The target is protein GrpE from Candidatus Saccharibacteria.

Target sequence: MEEKSHKSLKETAKIAKLEAEREELLSDLQRTRADFENFRKQVDLQKEQAKKLATDATVMKLLPLLDDMSRAIGANPEALSPLQKTLEKSMNDLNLVRINAEPGVDFNPELHNAISMDDSSEGDHEVIATELMPGYLYQGAVLRPAMVHVKRI

Starting binder: RRRRSRGRSRERREERKQRRIIEELEEIIEKIKELLDELDDDDNEDIVEILEDLLEEALEILREL

The predicted pose of the binder on its target:
């Protein structure tokens, strides 16, 4: 057996080892890229959630003012009619909708939060007896449920 | 690339919503001020007081935004 033949076998083994190492490094690089992309997606989702929470909190700060405006307009409708138009425009522009919680409306736990139940009537159908605090939908989602007394009929 | 473009579009939408909220509050403030300018304090004392309270509340909210 000649030395050249033995050297050729060693060189072939070195090439195979280097190729295996290159493939392993490529696989590691691809895994690291995938991990980074997954991390970026998670960070982006967290940022969107934080911004939505901040926007919802900002609208929540408006609600006491909107409630007070509605009450004032209800007490003085002729004098404050121009204010009512502005209130209606602003709520429409914000896509901010008062949840229906009038007496007799069916209780819906996705829209209403029951503070108490009036058991004096017999029956198994739950309806709103009184609205205690207005609730609102913002951009089609519940921002704050209406706080209500519920009764059975 | 597509994902990045979509992420920026959502961020700009949320920023636009924040500006919209401030703009609507400013429109309310301006309307209250207009009504106060139109009213005679002597003839409308209770309505003027209501509008002044609403204005103070609205300005406080605006300052916190």
């Amino acid at each position: 057996m000649e030395e050249k033949s033995h050297k050729s076998l060693k060189e072939t083994a070195k090439i195979a080892k280097l190729e295996a190492e290159r493939e392993e490094l490529l696989s590691d690089l691809q895994r690291t890229r995938a991990d980074f992309e997954n991390f970026r997606k998670q960070v982006d989702l967290q940022k969107e959630q934080a911004k939505k929470l901040a926007t919802d909190a900002t609208v929540m700060k408006l609600l006491p003012l909107l409630d007070d405006m509605s009450r004032a307009i209800g007490a003085n409708p002729e004098a404050l009619s121009p204010l009512q138009k502005t209130l209606e425009k602003s709520m429409n522009d914000l896509n901010l909708v008062r949840i229906n919680a009038e007496p007799g409306v069916d209780f819906n736990p996705e829209l209403h939060n029951a503070i108490s139940m009036d058991d004096s009537s017999e029956g198994d159908h739950e309806v709103i007896a009184t609205e205690l605090m207005p609730g609102y939908l913002y951009q089609g989602a519940v921002l704050r449920p209406a706080m209500v007394h519920v009764k059975r009929i | 690339r597509r994902r990045r473009s979509r992420g920026r579009s959502r961020e700009r939408r949320e920023e636009r919503k924040q500006r919209r909220i401030i703009e609507e509050l400013e429109e309310i403030i301006e309307k209250i001020k207009e009504l106060l300018d139109e009213l005679d304090d002597d003839d409308n004392e209770d309505i003027v007081e209501i509008l002044e309270d609403l204005l103070e509340e609205a300005l406080e909210i605006l300052r916190e935004l």

Every structure described here is a model of the target and binder together, and every binding outcome is a prediction drawn from those models, not a measurement.

The substitution I21M gave a poorer predicted binder. On the binder's first helix, I21 had rested against the target's T58, V59, L62 and L94, whereas the mutant could not be placed with confidence. Methionine is also hydrophobic, but its long, flexible chain may have fitted this patch less well than isoleucine. The starting design remained the current lead.

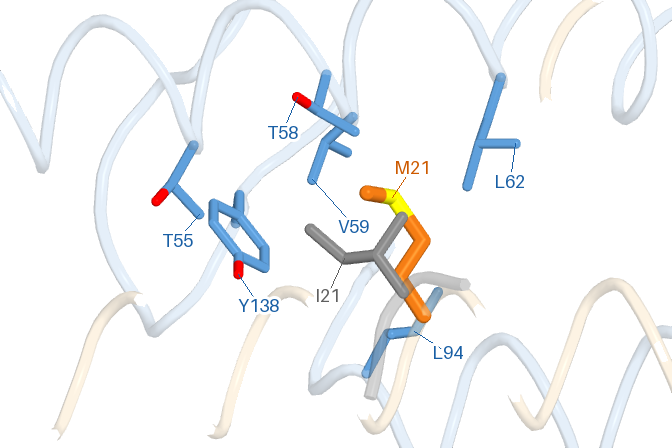
I21M laid onto the earlier pose near target T58, V59, L62 and L94, with the old side chain gray, the new one orange and target residues blue. In every panel, a dashed line is a polar contact in that particular model; the text counts only contacts that most of the models share.

With I61W, on the second helix, the modelled interface deteriorated sharply. I61 had lain against the target's K61 and L65, and no reliable docking emerged after the change. The large tryptophan ring was probably hard to accommodate in a space that suited isoleucine.

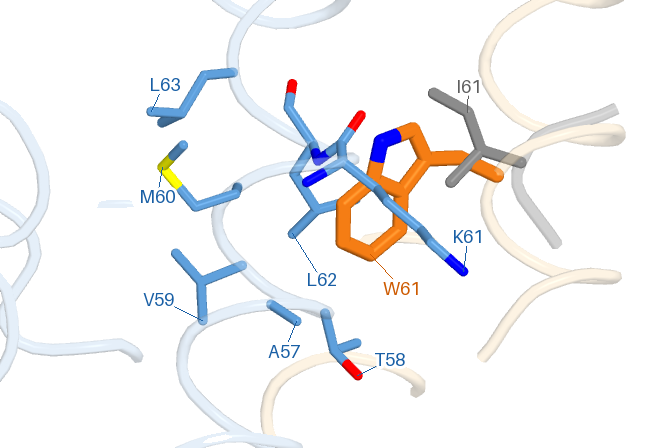
I61W laid onto the earlier pose near target T58, K61 and L62.

I61L made the binder much less likely to bind, by the model, and again left its placement uncertain. Leucine matches isoleucine in size but branches one carbon farther from the backbone, which suggested that packing against the target's K61 and L65 depended on shape as well as volume.

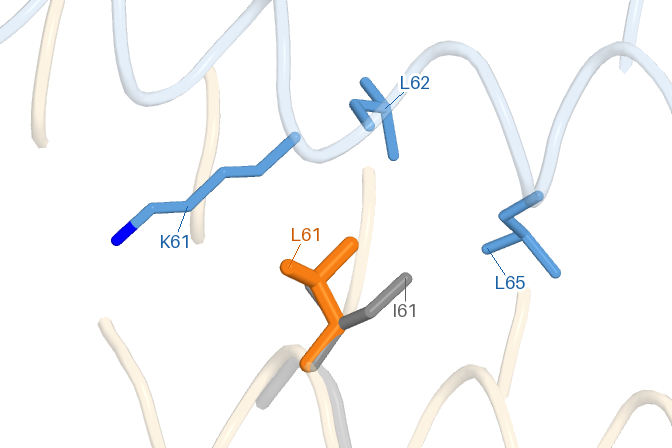
I61L with target K61, L62 and L65.

E24D, in the first helix, produced a far poorer predicted binder. E24 had formed a salt bridge with the target's K89, hydrogen-bonded to S90 and nestled against S90, D93 and L94, despite sharing the charge of D93. The mutant had no dependable pose. Aspartate keeps the charge but is one carbon shorter, so it may have lacked the reach for these interactions.

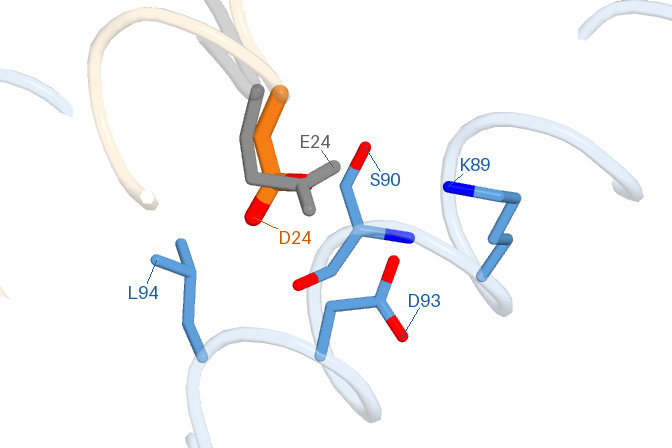
E24D laid onto the earlier pose near target K89, S90, D93 and L94.

D40R greatly improved the modelled interface and became the current lead. Neither side chain at this first-helix position made lasting contact with the target, although the binder's L35 newly met the target's L83. That alone hardly explained so large a gain. Position 40 lies in a very acidic stretch of the binder, where arginine may have eased internal repulsion.

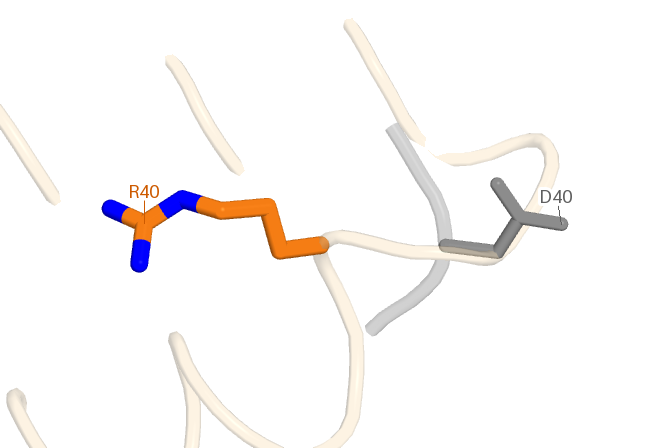
D40R, with no target residue close enough to be drawn.

Adding E15D yielded a better predicted binder, which took over as the current lead. E15, on the first helix, had had no stable partner on the target, but D15 formed a salt bridge with the target's K51. The shorter side chain apparently held its carboxylate in a better place to meet the lysine.

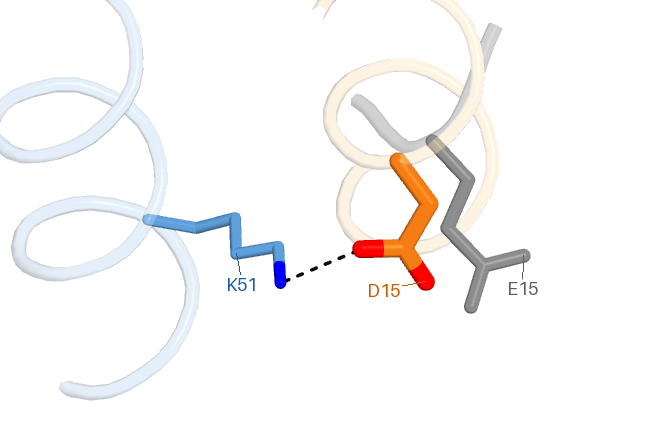
E15D with target K51.

I21V left the design much less likely to bind, by the model. In the current lead, I21 touched the target's T58, V59 and L62, while the valine mutant found no trustworthy pose. Valine keeps isoleucine's branching but lacks one carbon, and may have underfilled the site. Together with I21M, this pointed to a need for both the size and the shape of isoleucine.

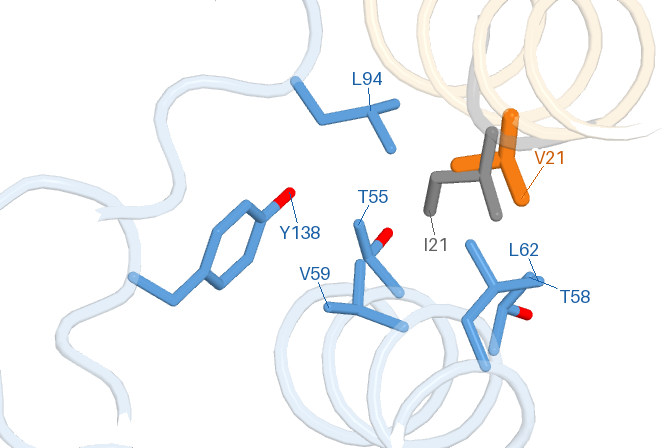
I21V with target T58, V59, L62 and L94.

After L54R, the modelled interface deteriorated severely. L54, on the second helix, had sat against the target's D68 and M69. Although arginine might in principle pair with D68, the mutant could not be docked reliably. Replacing a compact hydrophobic group with a long, charged one probably cost the packing against M69.

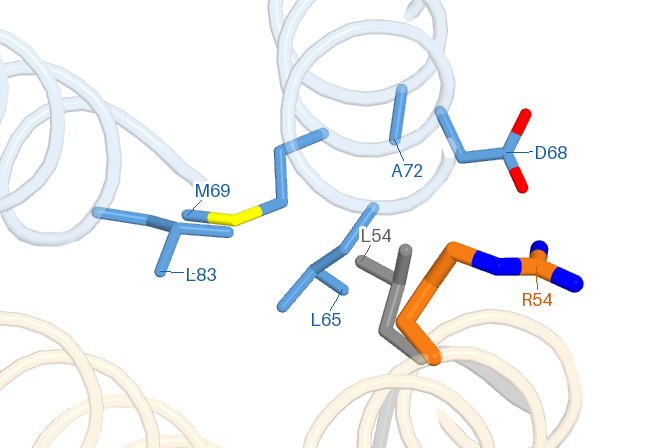
L54R laid onto the earlier pose near target L65, D68, M69 and A72.

L51R, one helical turn away, was also a much poorer predicted binder. The binder's L51 had leaned on the target's L80, and with arginine the arrangement of the complex became uncertain. A neighboring leucine offers no compensation for taking a charged group out of water, a likely reason for the loss.

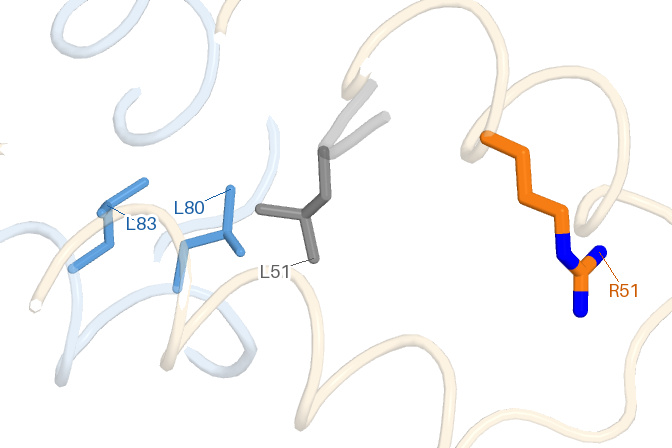
L51R laid onto the earlier pose near target L80 and L83.

I61L, tried again in the lead carrying D40R+E15D, was far less likely to bind, by the model. This time a pose was available: the leucine kept contact with the target's K61 but touched L62 instead of L65. The binder's E27 also came close to the target's similarly charged D93. The shift supported the idea that isoleucine's shape mattered for meeting the target's L65.

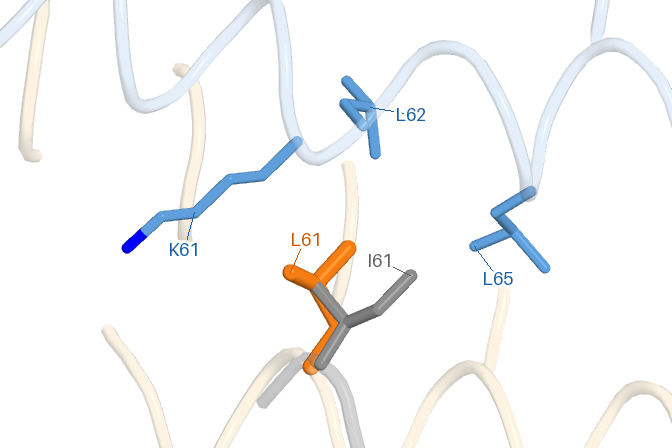
I61L with target K61, L62 and L65.

With R3E, in the binder's N-terminal loop, the modelled interface deteriorated. R3 had formed a salt bridge with the target's E37 in the current lead, whereas E3 only grazed the target's K41. The binder's E27 again approached the target's D93. Reversing the charge seemed to give up a useful ion pair for little in return.

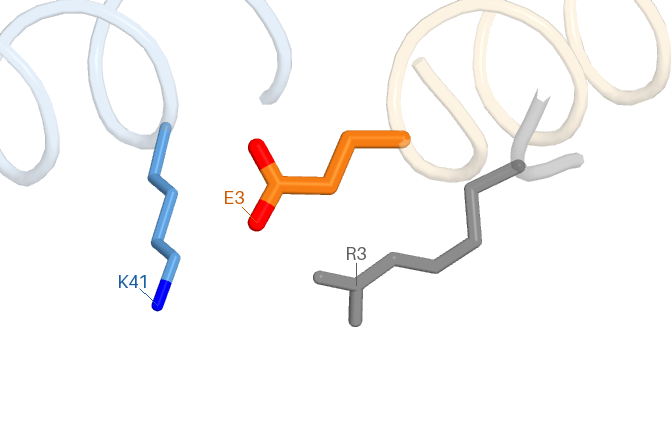
R3E near target K41, with the old binder laid onto the new pose.

E57D resulted in a far poorer predicted binder. From the second helix, E57 had packed against the target's L65 and hydrogen-bonded to its backbone, while lying near the negative D68. Aspartate lost both interactions with L65 but stayed near D68. The shorter side chain thus appeared to keep the repulsion without the contacts that had offset it.

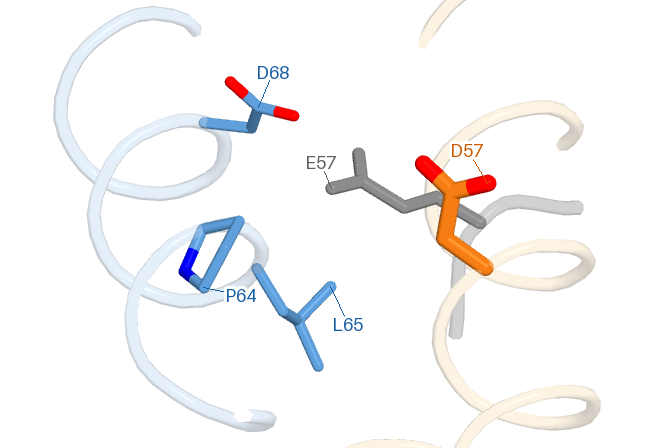
E57D with target P64, L65 and D68.

The modelled interface improved with L35M, and this mutant became the current lead. L35, on the first helix, had touched the target's P82 and L83, and methionine kept these while extending to L80. Elsewhere, the binder's I47 met the target's A79 and the binder's R20 settled against the target's D93, though the binder's K31 lost touch with L83. A longer, unbranched side chain probably covered this hydrophobic patch more fully.

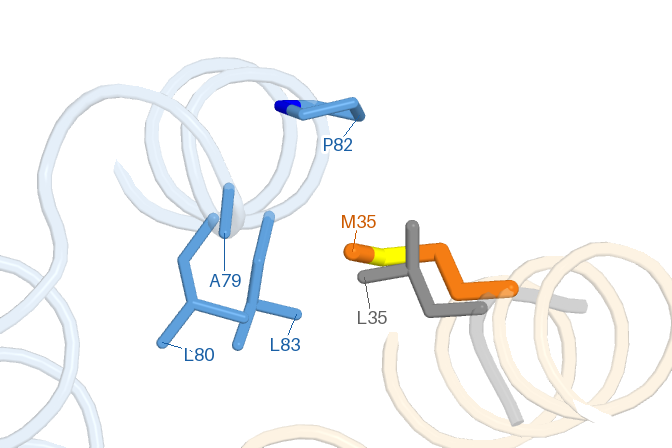
L35M with target A79, L80, P82 and L83.

M35I made the design much less likely to bind, by the model. Methionine's contacts with the target's L80, P82 and L83 gave way to a complex with no well-defined pose. Since leucine had been workable here, hydrophobicity alone was evidently not enough. Isoleucine branches right beside the backbone and may have put its bulk in an awkward place.

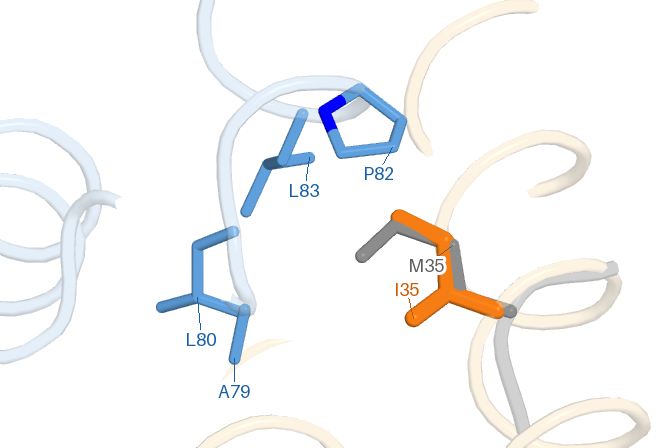
M35I with target A79, L80, P82 and L83.

E57Q was about as good a predicted binder as the current lead, which was retained. Glutamine still lay against the target's L65 and exchanged the backbone hydrogen bond for one to D68, removing the charge repulsion. The binder's R20, however, stopped packing against the target's D93. Set beside E57D, this suggested that length mattered more than charge at position 57.

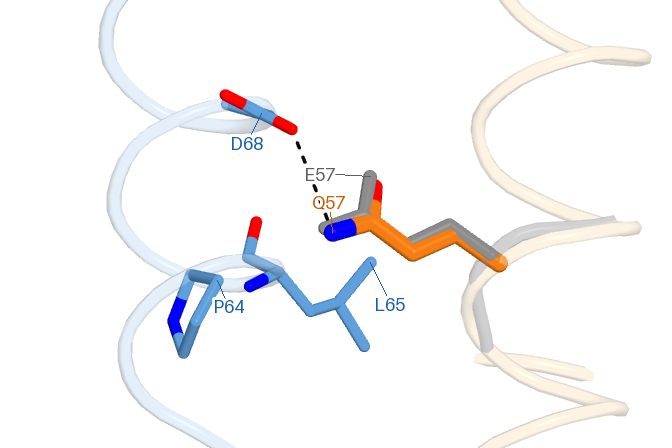
E57Q with target P64, L65 and D68.

R8T left the modelled interface essentially as good as before and was not carried forward. R8, early in the first helix, had made no persistent contact, while threonine touched the target's D44. The packing of the binder's R20 on the target's D93 was again lost. These peripheral changes may have been minor, or may have cancelled out.

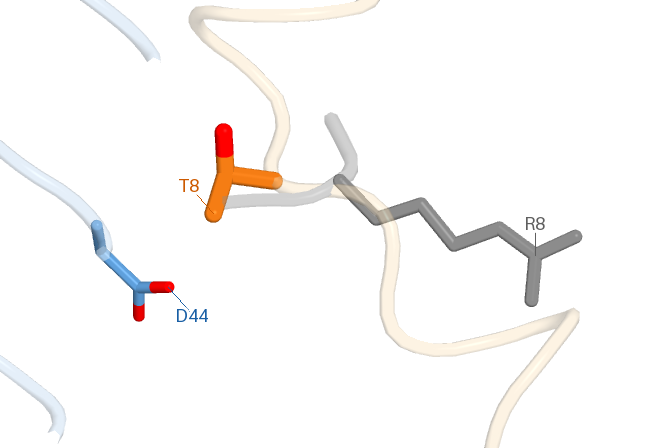
R8T with target D44.

With Q18M, the design was about equally likely to bind, by the model, so the current lead stood. Q18, on the first helix, had both hydrogen-bonded to and packed against the target's T58. Methionine kept only the packing, and the binder's I61 gained contact with the target's L62. The hydrogen bond therefore seemed dispensable, at least when nonpolar contact remained.

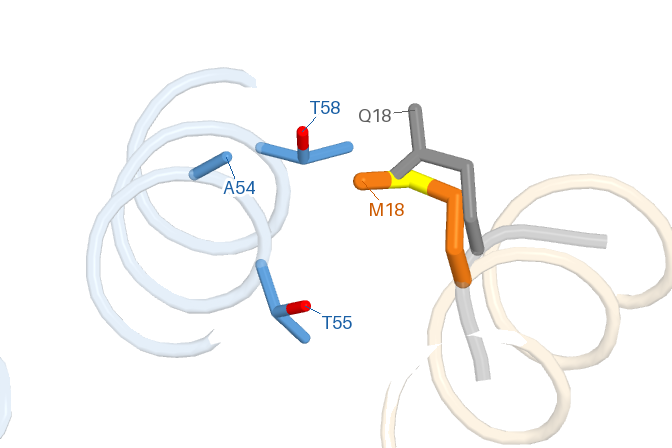
Q18M with target A54, T55 and T58.

I61A caused the modelled interface to deteriorate steeply, with no convincing placement of the binder. Alanine's methyl group was presumably too small to replace isoleucine against the target's K61 and L65. Larger, smaller and differently branched side chains had now all fared badly here, implying a close fit.

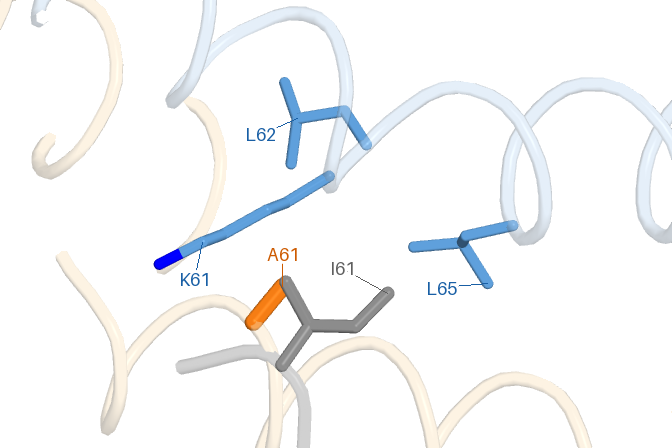
I61A laid onto the earlier pose near target K61, L62 and L65.

V48A gave neither a clearly better nor a poorer predicted binder and was not kept. Neither valine nor alanine at this second-helix position engaged the target consistently, which probably explained the tolerance.

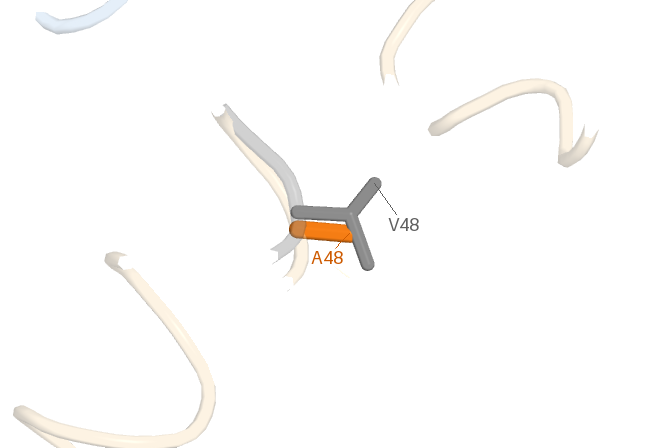
V48A, with no target residue close enough to be drawn.

The best design overall carried E15D+L35M+D40R. It was a far better predicted binder than the starting design, and its interface was modelled with confidence.

Final binder: RRRRSRGRSRERREDRKQRRIIEELEEIIEKIKEMLDELRDDDNEDIVEILEDLLEEALEILREL

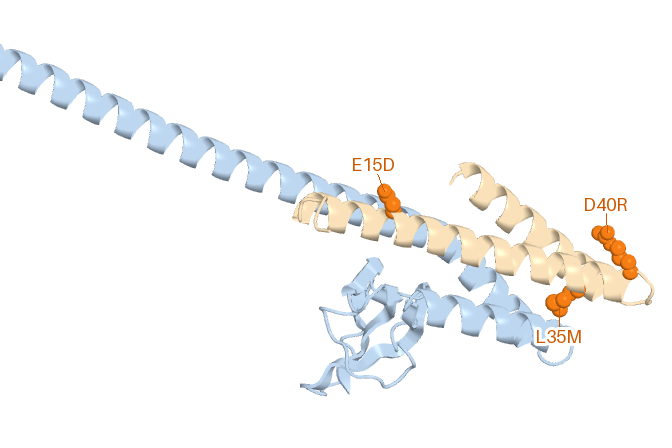
The whole final complex, with the target pale blue, the binder pale orange and the side chains that differ from the start shown as orange spheres.

For this target, the predictions favor a hydrophobic face of closely fitted side chains spread over both binder helices. They prefer isoleucine at binder position 21, against the target's T58, V59 and L62, and at position 61, against the target's K61 and L65. Leucine suits positions 51 and 54, facing the target's L80 and M69 respectively, and methionine at 35 best covers the target's L80, P82 and L83.

Around that face, the models favor polar side chains of the appropriate length: glutamate at 24 beside the target's S90, glutamate or glutamine at 57 against its L65, and aspartate at 15 paired with its K51. Arginine is preferred to an acid at 3 and at 40, the latter without steady target contact, while positions 8, 18 and 48 tolerated the changes tried. The predictions argue against putting arginine at 51 or 54, shortening 24 or 57 to aspartate, and treating similar hydrophobic residues as interchangeable at 21, 35 or 61.